The starting design is a 90-residue minibinder that lays its second strand alongside a strand of its target, an H-type lectin domain-containing protein from Rhodobacterales.

Target: MKRLNSHQIGIDEGFVSLFDHWAQTTVMWDGAGERTVRATVSFDEPFAEPPTVSLSIAVLDADNESYLRLNLRTEDVTTTDFTIAADTWEDTRIARLGMRWTAIGVLVDTDELWDV

Starting design: HKKEELEKLKEEKFSVLDKDDNLILFVQSMKNVIREIDDDDSEEEVRKKFKEVEDKVLKKYEDELDEEGKEKIRKQFKKNAEKVLKILRQ

Co-folded model of the target and the binder:
Amino acid sequence: MKRLNSHQIGIDEGFVSLFDHWAQTTVMWDGAGERTVRATVSFDEPFAEPPTVSLSIAVLDADNESYLRLNLRTEDVTTTDFTIAADTWEDTRIARLGMRWTAIGVLVDTDELWDV
Amino acid sequence: HKKEELEKLKEEKFSVLDKDDNLILFVQSMKNVIREIDDDDSEEEVRKKFKEVEDKVLKKYEDELDEEGKEKIRKQFKKNAEKVLKILRQ
């Protein structure tokens, strides 16, 4: 459990189309073996500390002739950005993957800019 | 007009391929840099701010990128700086 300060808590969110074969093919469709697509996403405003980021699948379009293999993770969560990583392996073929993300964290407290 | 054009640039994305042809995507790639740019920044200050972000990106992916990927990133950040400078000169 993360304990947040009582000052300002921010929620940022968005959608990322990681890849789309119909726009441009990638190794996620044409390749084989271990493959990873990464997307680095900037927050609307910096957090005071690295936030908690959750991912959810919004679009998944996979081949019907291979097993679906997909691993989703976050990397390098900082105060200003984070990275989504999507892994697949073996003969899996994925045409499209779109992700929704949500970040929750402590905002910079502007009230602390006052004198004492 | 100038402010609106800068806001549109914050939403730009680009991508490169790593050594194994895996995609690396940068979403809202200019947002952090543009947030730090003042209307009064000199050309040198704008270029420096873009170079600093470029250097962070190159370091983050130094083990994943070959020289072609690195050069694509360098060219993209130079191009992005020129877009901002063009808008500021209006």

Binder L23, L25 and V27 form backbone hydrogen bonds with target R38 and T40, and rest against target V37, A39, V16 and V41. From the binder's helices, K31 and K60 form salt bridges with target D44 and D76, and Y61 hydrogen-bonds to target T40. All structures and binding effects here are computed, not measured.

## Design 1

Q: How do Q28N and E68K affect binding?

A: Predicted binding improves, and both substitutions are kept. Binder loop residue 28, which only grazed the target, now makes a backbone hydrogen bond to target S42, while position 68 has no stable contact before or after. Binder L23 and L25 gain packing against target F19 and L18, though K31 and K60 lose some. Neither substitution can be credited alone.

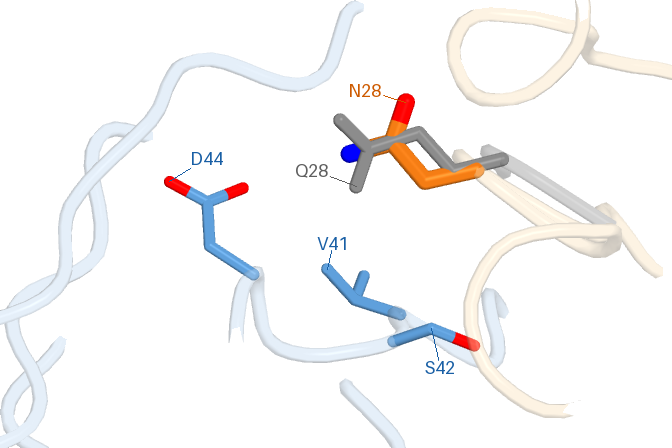
Q28N, with the old side chain gray, the new one orange, and target V41, S42 and D44 blue. The close-ups each come from a single predicted structure, whose polar contacts are dashed; only those that persist from model to model count as bonds in the text.

## Design 2

Q: Do K31L and R35W damage the interface?

A: No, predicted binding holds, and the best design so far stays. Leucine gives up the salt bridge to target D44, while tryptophan keeps contact with target P46 and adds T80. The loss and gain may cancel.

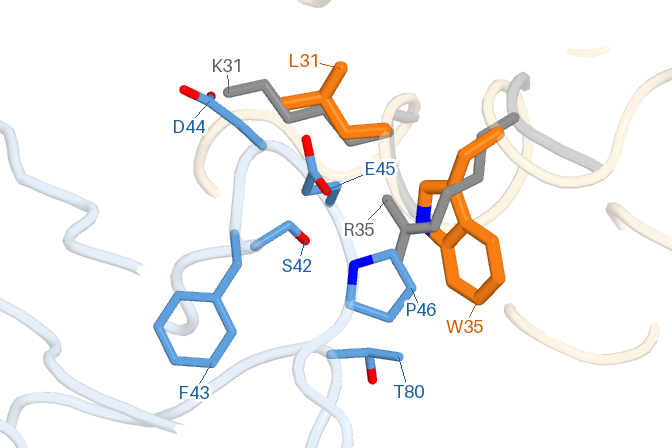
R35W and K31L near target D44, P46 and T80.

## Design 3

Q: Would L23V and R35Q make the binder better?

A: Probably not; it looks far worse, with no reliable modelled pose. Binder L23 lay against target F19 and V37, and R35 against target P46. The shorter valine may not reach as well, but glutamine could share the blame.

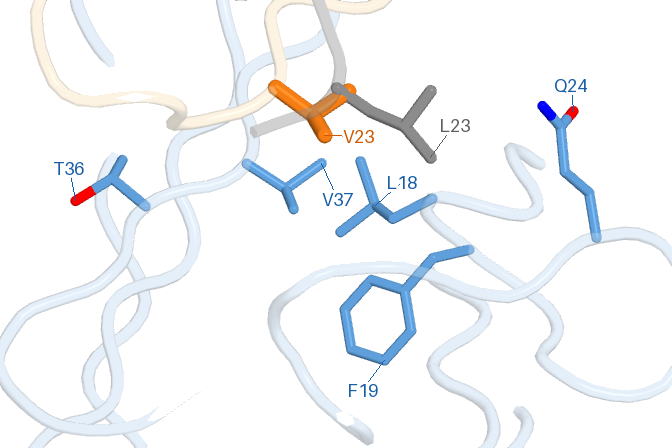
L23V near target L18, F19 and V37.

## Design 4

Q: Does V27T in the binder strengthen binding?

A: No, predicted binding gets far weaker, and the binder's placement becomes uncertain. Threonine is shaped like valine but swaps a methyl for a hydroxyl, which is probably costly to bury against nonpolar target V16 and V41.

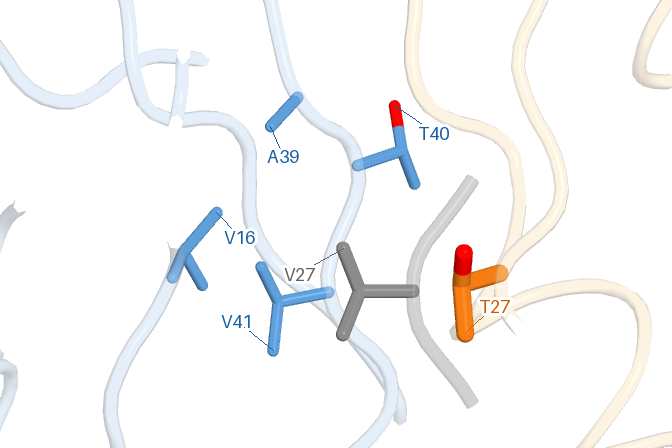
V27T laid onto the earlier pose, near target V16 and V41.

## Design 5

Q: Would the K10N and S15E variant bind less well than the best design so far?

A: No, it is predicted to bind better, and both carry forward. Binder loop position 10 still has no lasting contact, E15 on the first strand now brushes target Q24, and R35 gains packing against target E45. These small shifts do not clearly explain the gain.

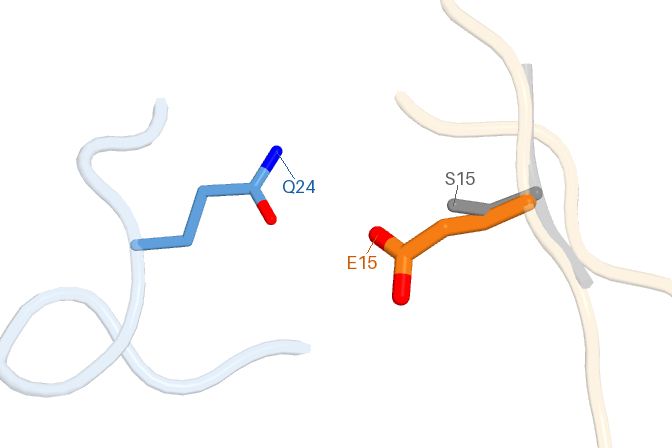
S15E beside target Q24.

## Design 6

Q: What do F26Y and Y61R do to the interaction?

A: They are predicted to loosen it greatly. Binder position 61 loses its hydrogen bond to target T40 and brings a positive charge near target R38. That may outweigh Y26's closer packing against T40 and a new salt bridge from binder E64 to R38.

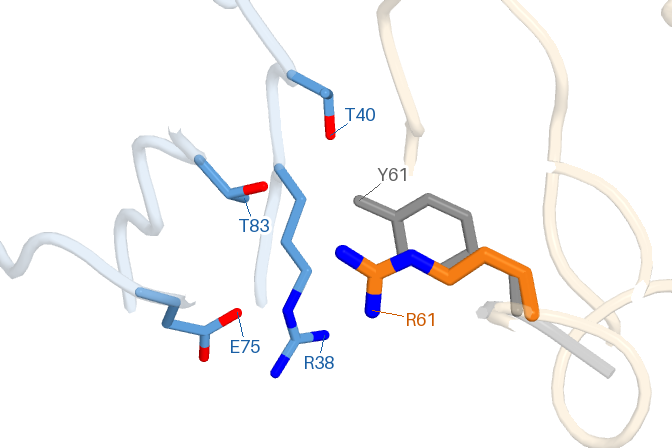
Y61R near target R38, T40, E75 and T83.

## Design 7

Q: What is the binding outcome of D21V with Y61F?

A: Predicted binding is severely impaired, and no trustworthy pose emerges. Phenylalanine lacks the hydroxyl that bonded to target T40, while valine removes a charge from a binder strand position that skimmed target V27. Either could contribute.

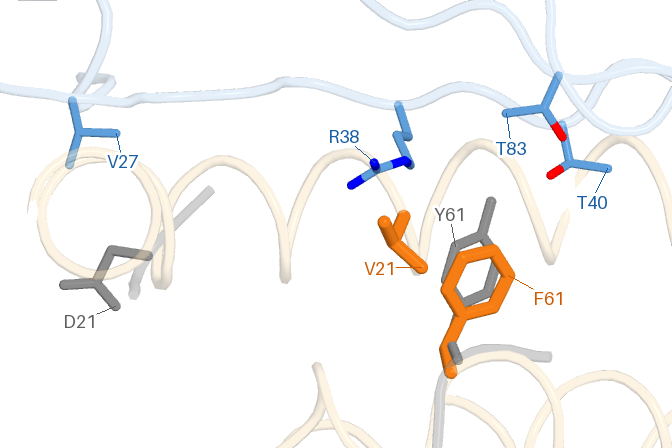
Y61F and D21V laid onto the earlier pose, with target V27, R38 and T40.

## Design 8

Q: Do L23W and V27P harm the interface?

A: Yes, binding is expected to suffer badly, with the pose left unresolved. Proline lacks the backbone NH used in strand pairing, where binder V27 bonded to target T40 and S42. Tryptophan may also crowd target F19 and V37.

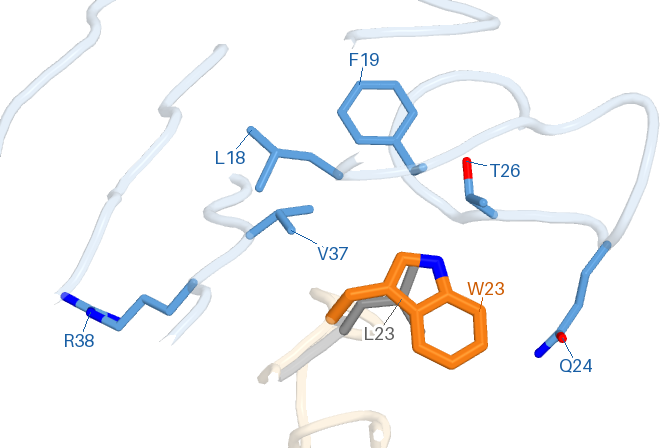
L23W laid onto the earlier pose, near target F19 and V37.

## Design 9

Q: Would N28R improve the binder?

A: Probably, yes: predicted binding improves, and R28 is kept. The long, positive side chain reaches from the binder loop to form a salt bridge with target D12, hydrogen-bond to the E13 backbone and lie against S42 and W101. A backbone bond also links it to S42. Asparagine met only S42, so the added reach and charge likely explain the gain.

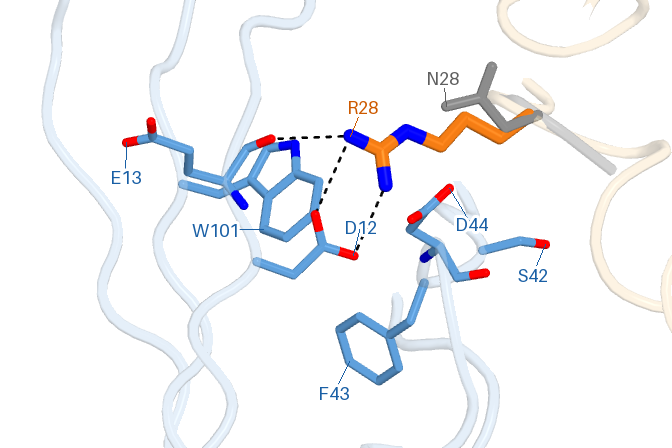
N28R near target D12, E13, S42 and W101.

## Design 10

Q: Do I24E and L25N strengthen binding?

A: No, modelled binding is far weaker, without a dependable pose. Binder L25 nestled against target L18 and A39, a nonpolar patch that probably suits asparagine poorly. Binder I24 only grazed target R38, but its replacement may matter too.

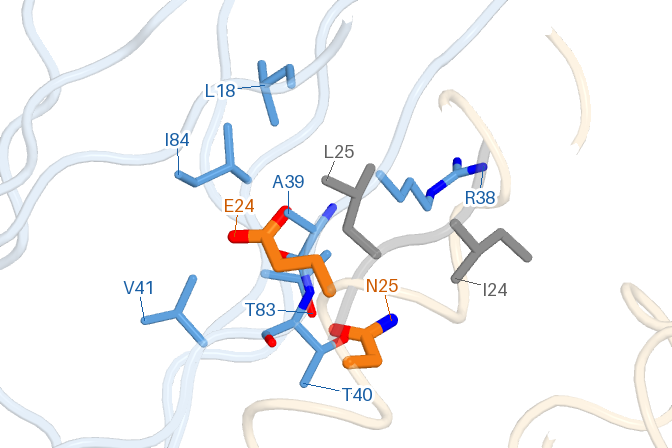
L25N and I24E laid onto the earlier pose, near target L18, R38 and A39.

## Design 11

Q: Would the Y61S variant bind less well than the best design so far?

A: Yes, less well, by prediction. Serine has a hydroxyl but seems too short to reach target T40 from the binder's third helix, and that hydrogen bond disappears. Binder R35 also loses its packing against target E45.

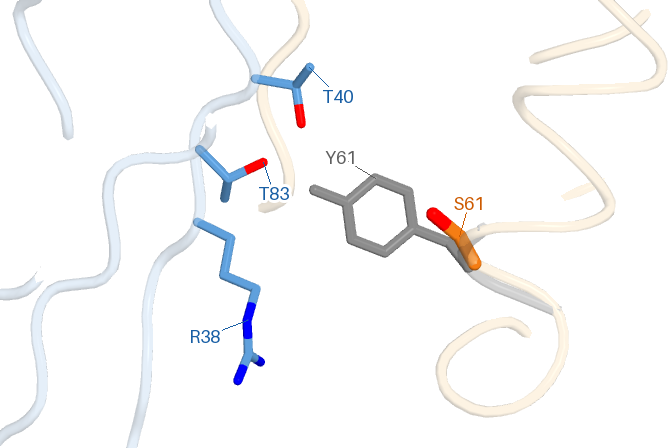
Y61S near target R38, T40 and T83.

## Design 12

Q: What do D21G and V27P do to the interaction?

A: They loosen it sharply in the prediction, which cannot place the binder with confidence. Proline again probably disrupts pairing with target T40 and S42. Binder D21 had little target contact, though glycine could make its strand floppier.

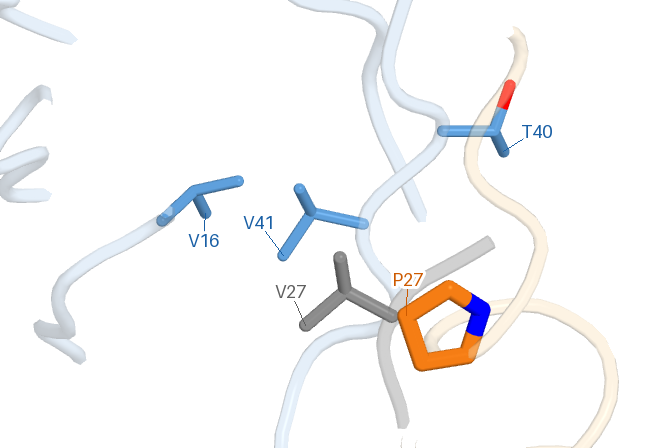
V27P laid onto the earlier pose, near target V16, T40 and V41.

## Design 13

Q: How does binding fare with L25M and K31L?

A: Predicted binding is impaired. Methionine preserves the strand pairing and the contacts with target L18 and A39, while L31 touches target D44 without a salt bridge. The lost charge is a plausible cause, but K31L was tolerated alongside R35W, so methionine may contribute.

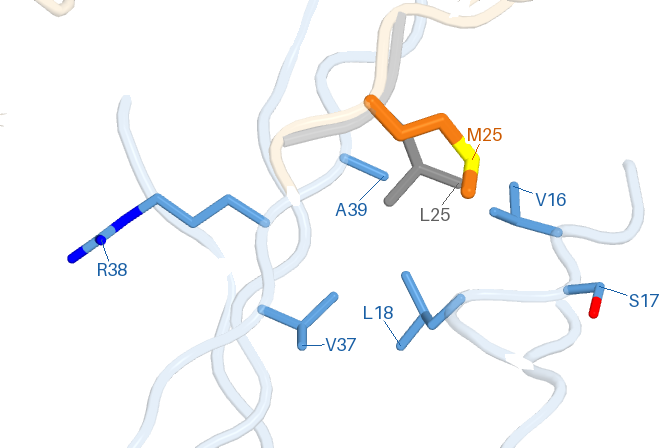
L25M near target L18, R38 and A39.

## Design 14

Q: Does E15H damage the interface?

A: No, binding is predicted to hold. Histidine turns a glancing contact with target Q24 into a hydrogen bond, perhaps worth little more than bonding to water. The binder keeps E15.

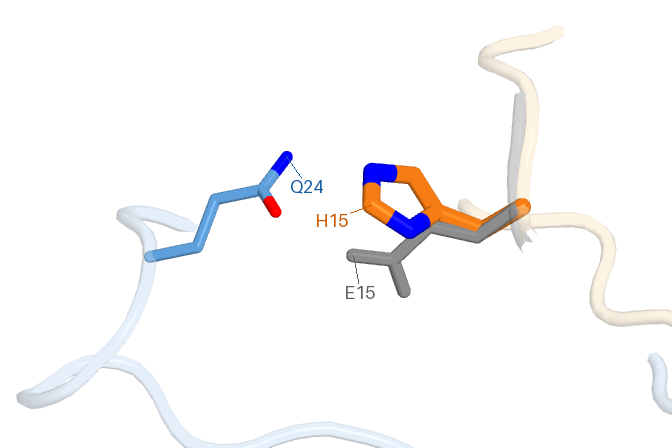
E15H beside target Q24.

## Design 15

Q: Would K13A and K60Y make the binder better?

A: Probably not; the prediction is far worse and offers no settled pose. Binder K13 hydrogen-bonded to the backbone of target S17, and K60 paired with target D76. Both positive charges go at once, so their roles cannot be separated.

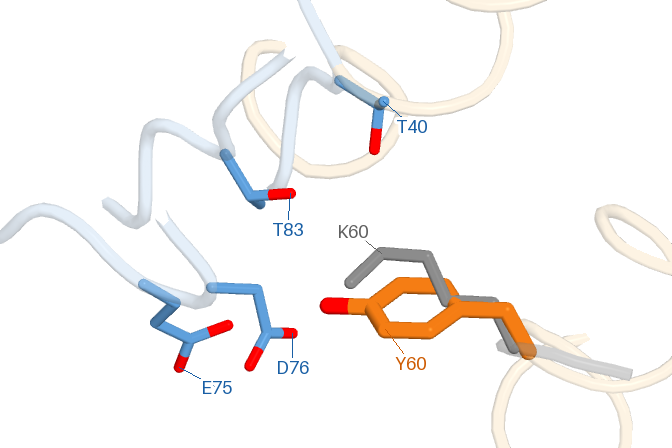
K60Y laid onto the earlier pose, near target D76 and T83.

## Design 16

Q: Does R35F strengthen binding?

A: No, computed binding stays about the same, and R35 remains. Phenylalanine loses the hydrogen bond to the target D44 backbone but still covers E45 and P46, while binder R28 gains contact with target F43. Packing may matter more than charge here.

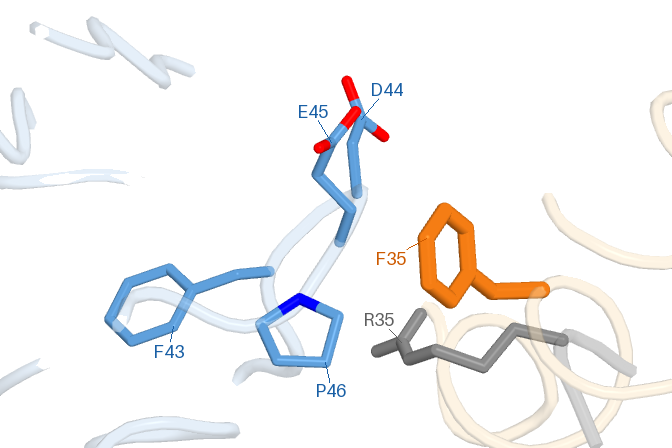
R35F near target D44, E45 and P46.

## Design 17

Q: Would the Y61T variant bind less well than the best design so far?

A: Yes, it is predicted to bind far less well. Threonine, like serine, loses the bond to target T40, and binder R35 leaves target E45. Binder N32 also loses hydrogen bonds to target S42 and D81, which may explain the larger drop.

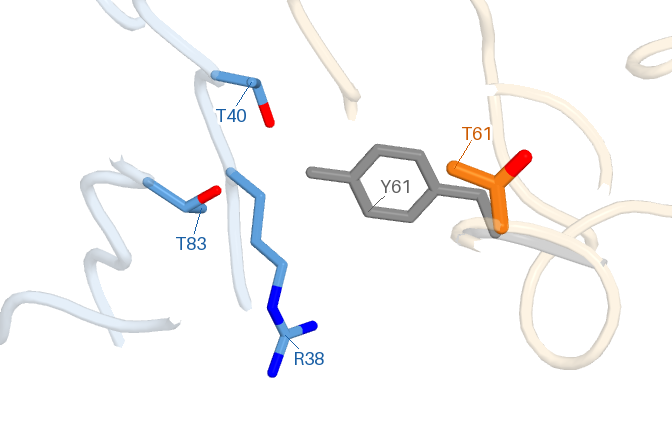
Y61T near target R38, T40 and T83.

## Design 18

Q: What does V27T do to the interaction with binder R28 present?

A: It again greatly loosens the predicted interaction, leaving the pose in doubt. The arginine's contacts apparently cannot offset a polar group against target V16 and V41.

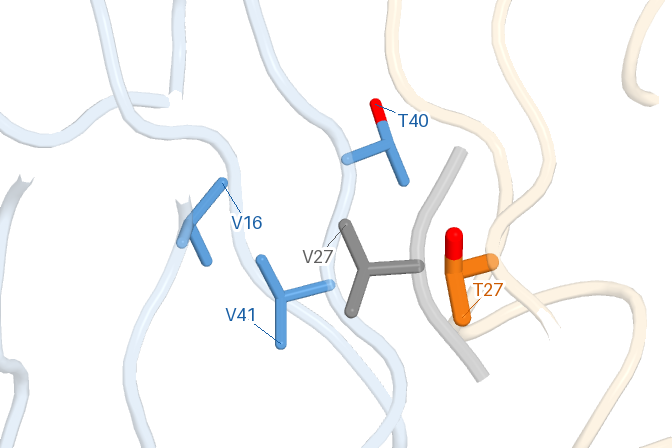
V27T laid onto the earlier pose, beside target V16, T40 and V41.

## What the predictions favor

Design 9 is the best overall. It carries K10N, S15E, Q28R and E68K, and is predicted to bind far better than the start, with a confidently modelled interface.

Final design: HKKEELEKLNEEKFEVLDKDDNLILFVRSMKNVIREIDDDDSEEEVRKKFKEVEDKVLKKYEDELDEKGKEKIRKQFKKNAEKVLKILRQ

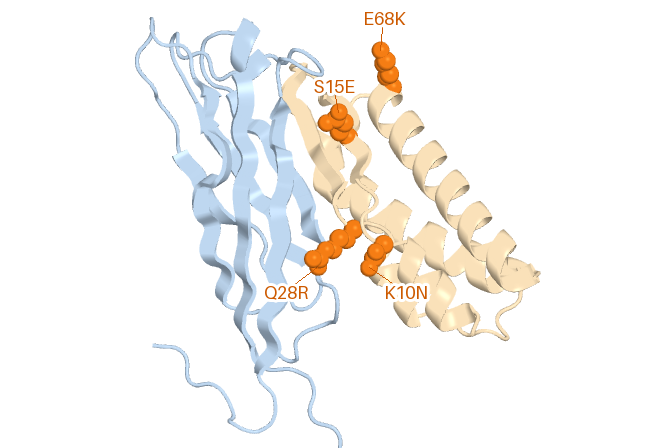
The final complex, with the target pale blue, the binder pale orange, and side chains that differ from the start as orange spheres.

The predictions favor a binder strand paired with target R38, T40 and S42, with nonpolar L23, L25 and V27 covering the neighboring hydrophobic patch. Single substitutions give the clearest support to valine at binder position 27, arginine at 28 reaching target D12 and W101, and tyrosine at 61 reaching target T40. Binder K13, K31 and K60 seem worth keeping, though they, like L23 and L25, were changed only alongside another residue. Position 15 accepts histidine, and 35 an aromatic ring. The changes to avoid are polar residues or proline at the strand's packing positions, short side chains at 61, and probably a positive charge beside target R38.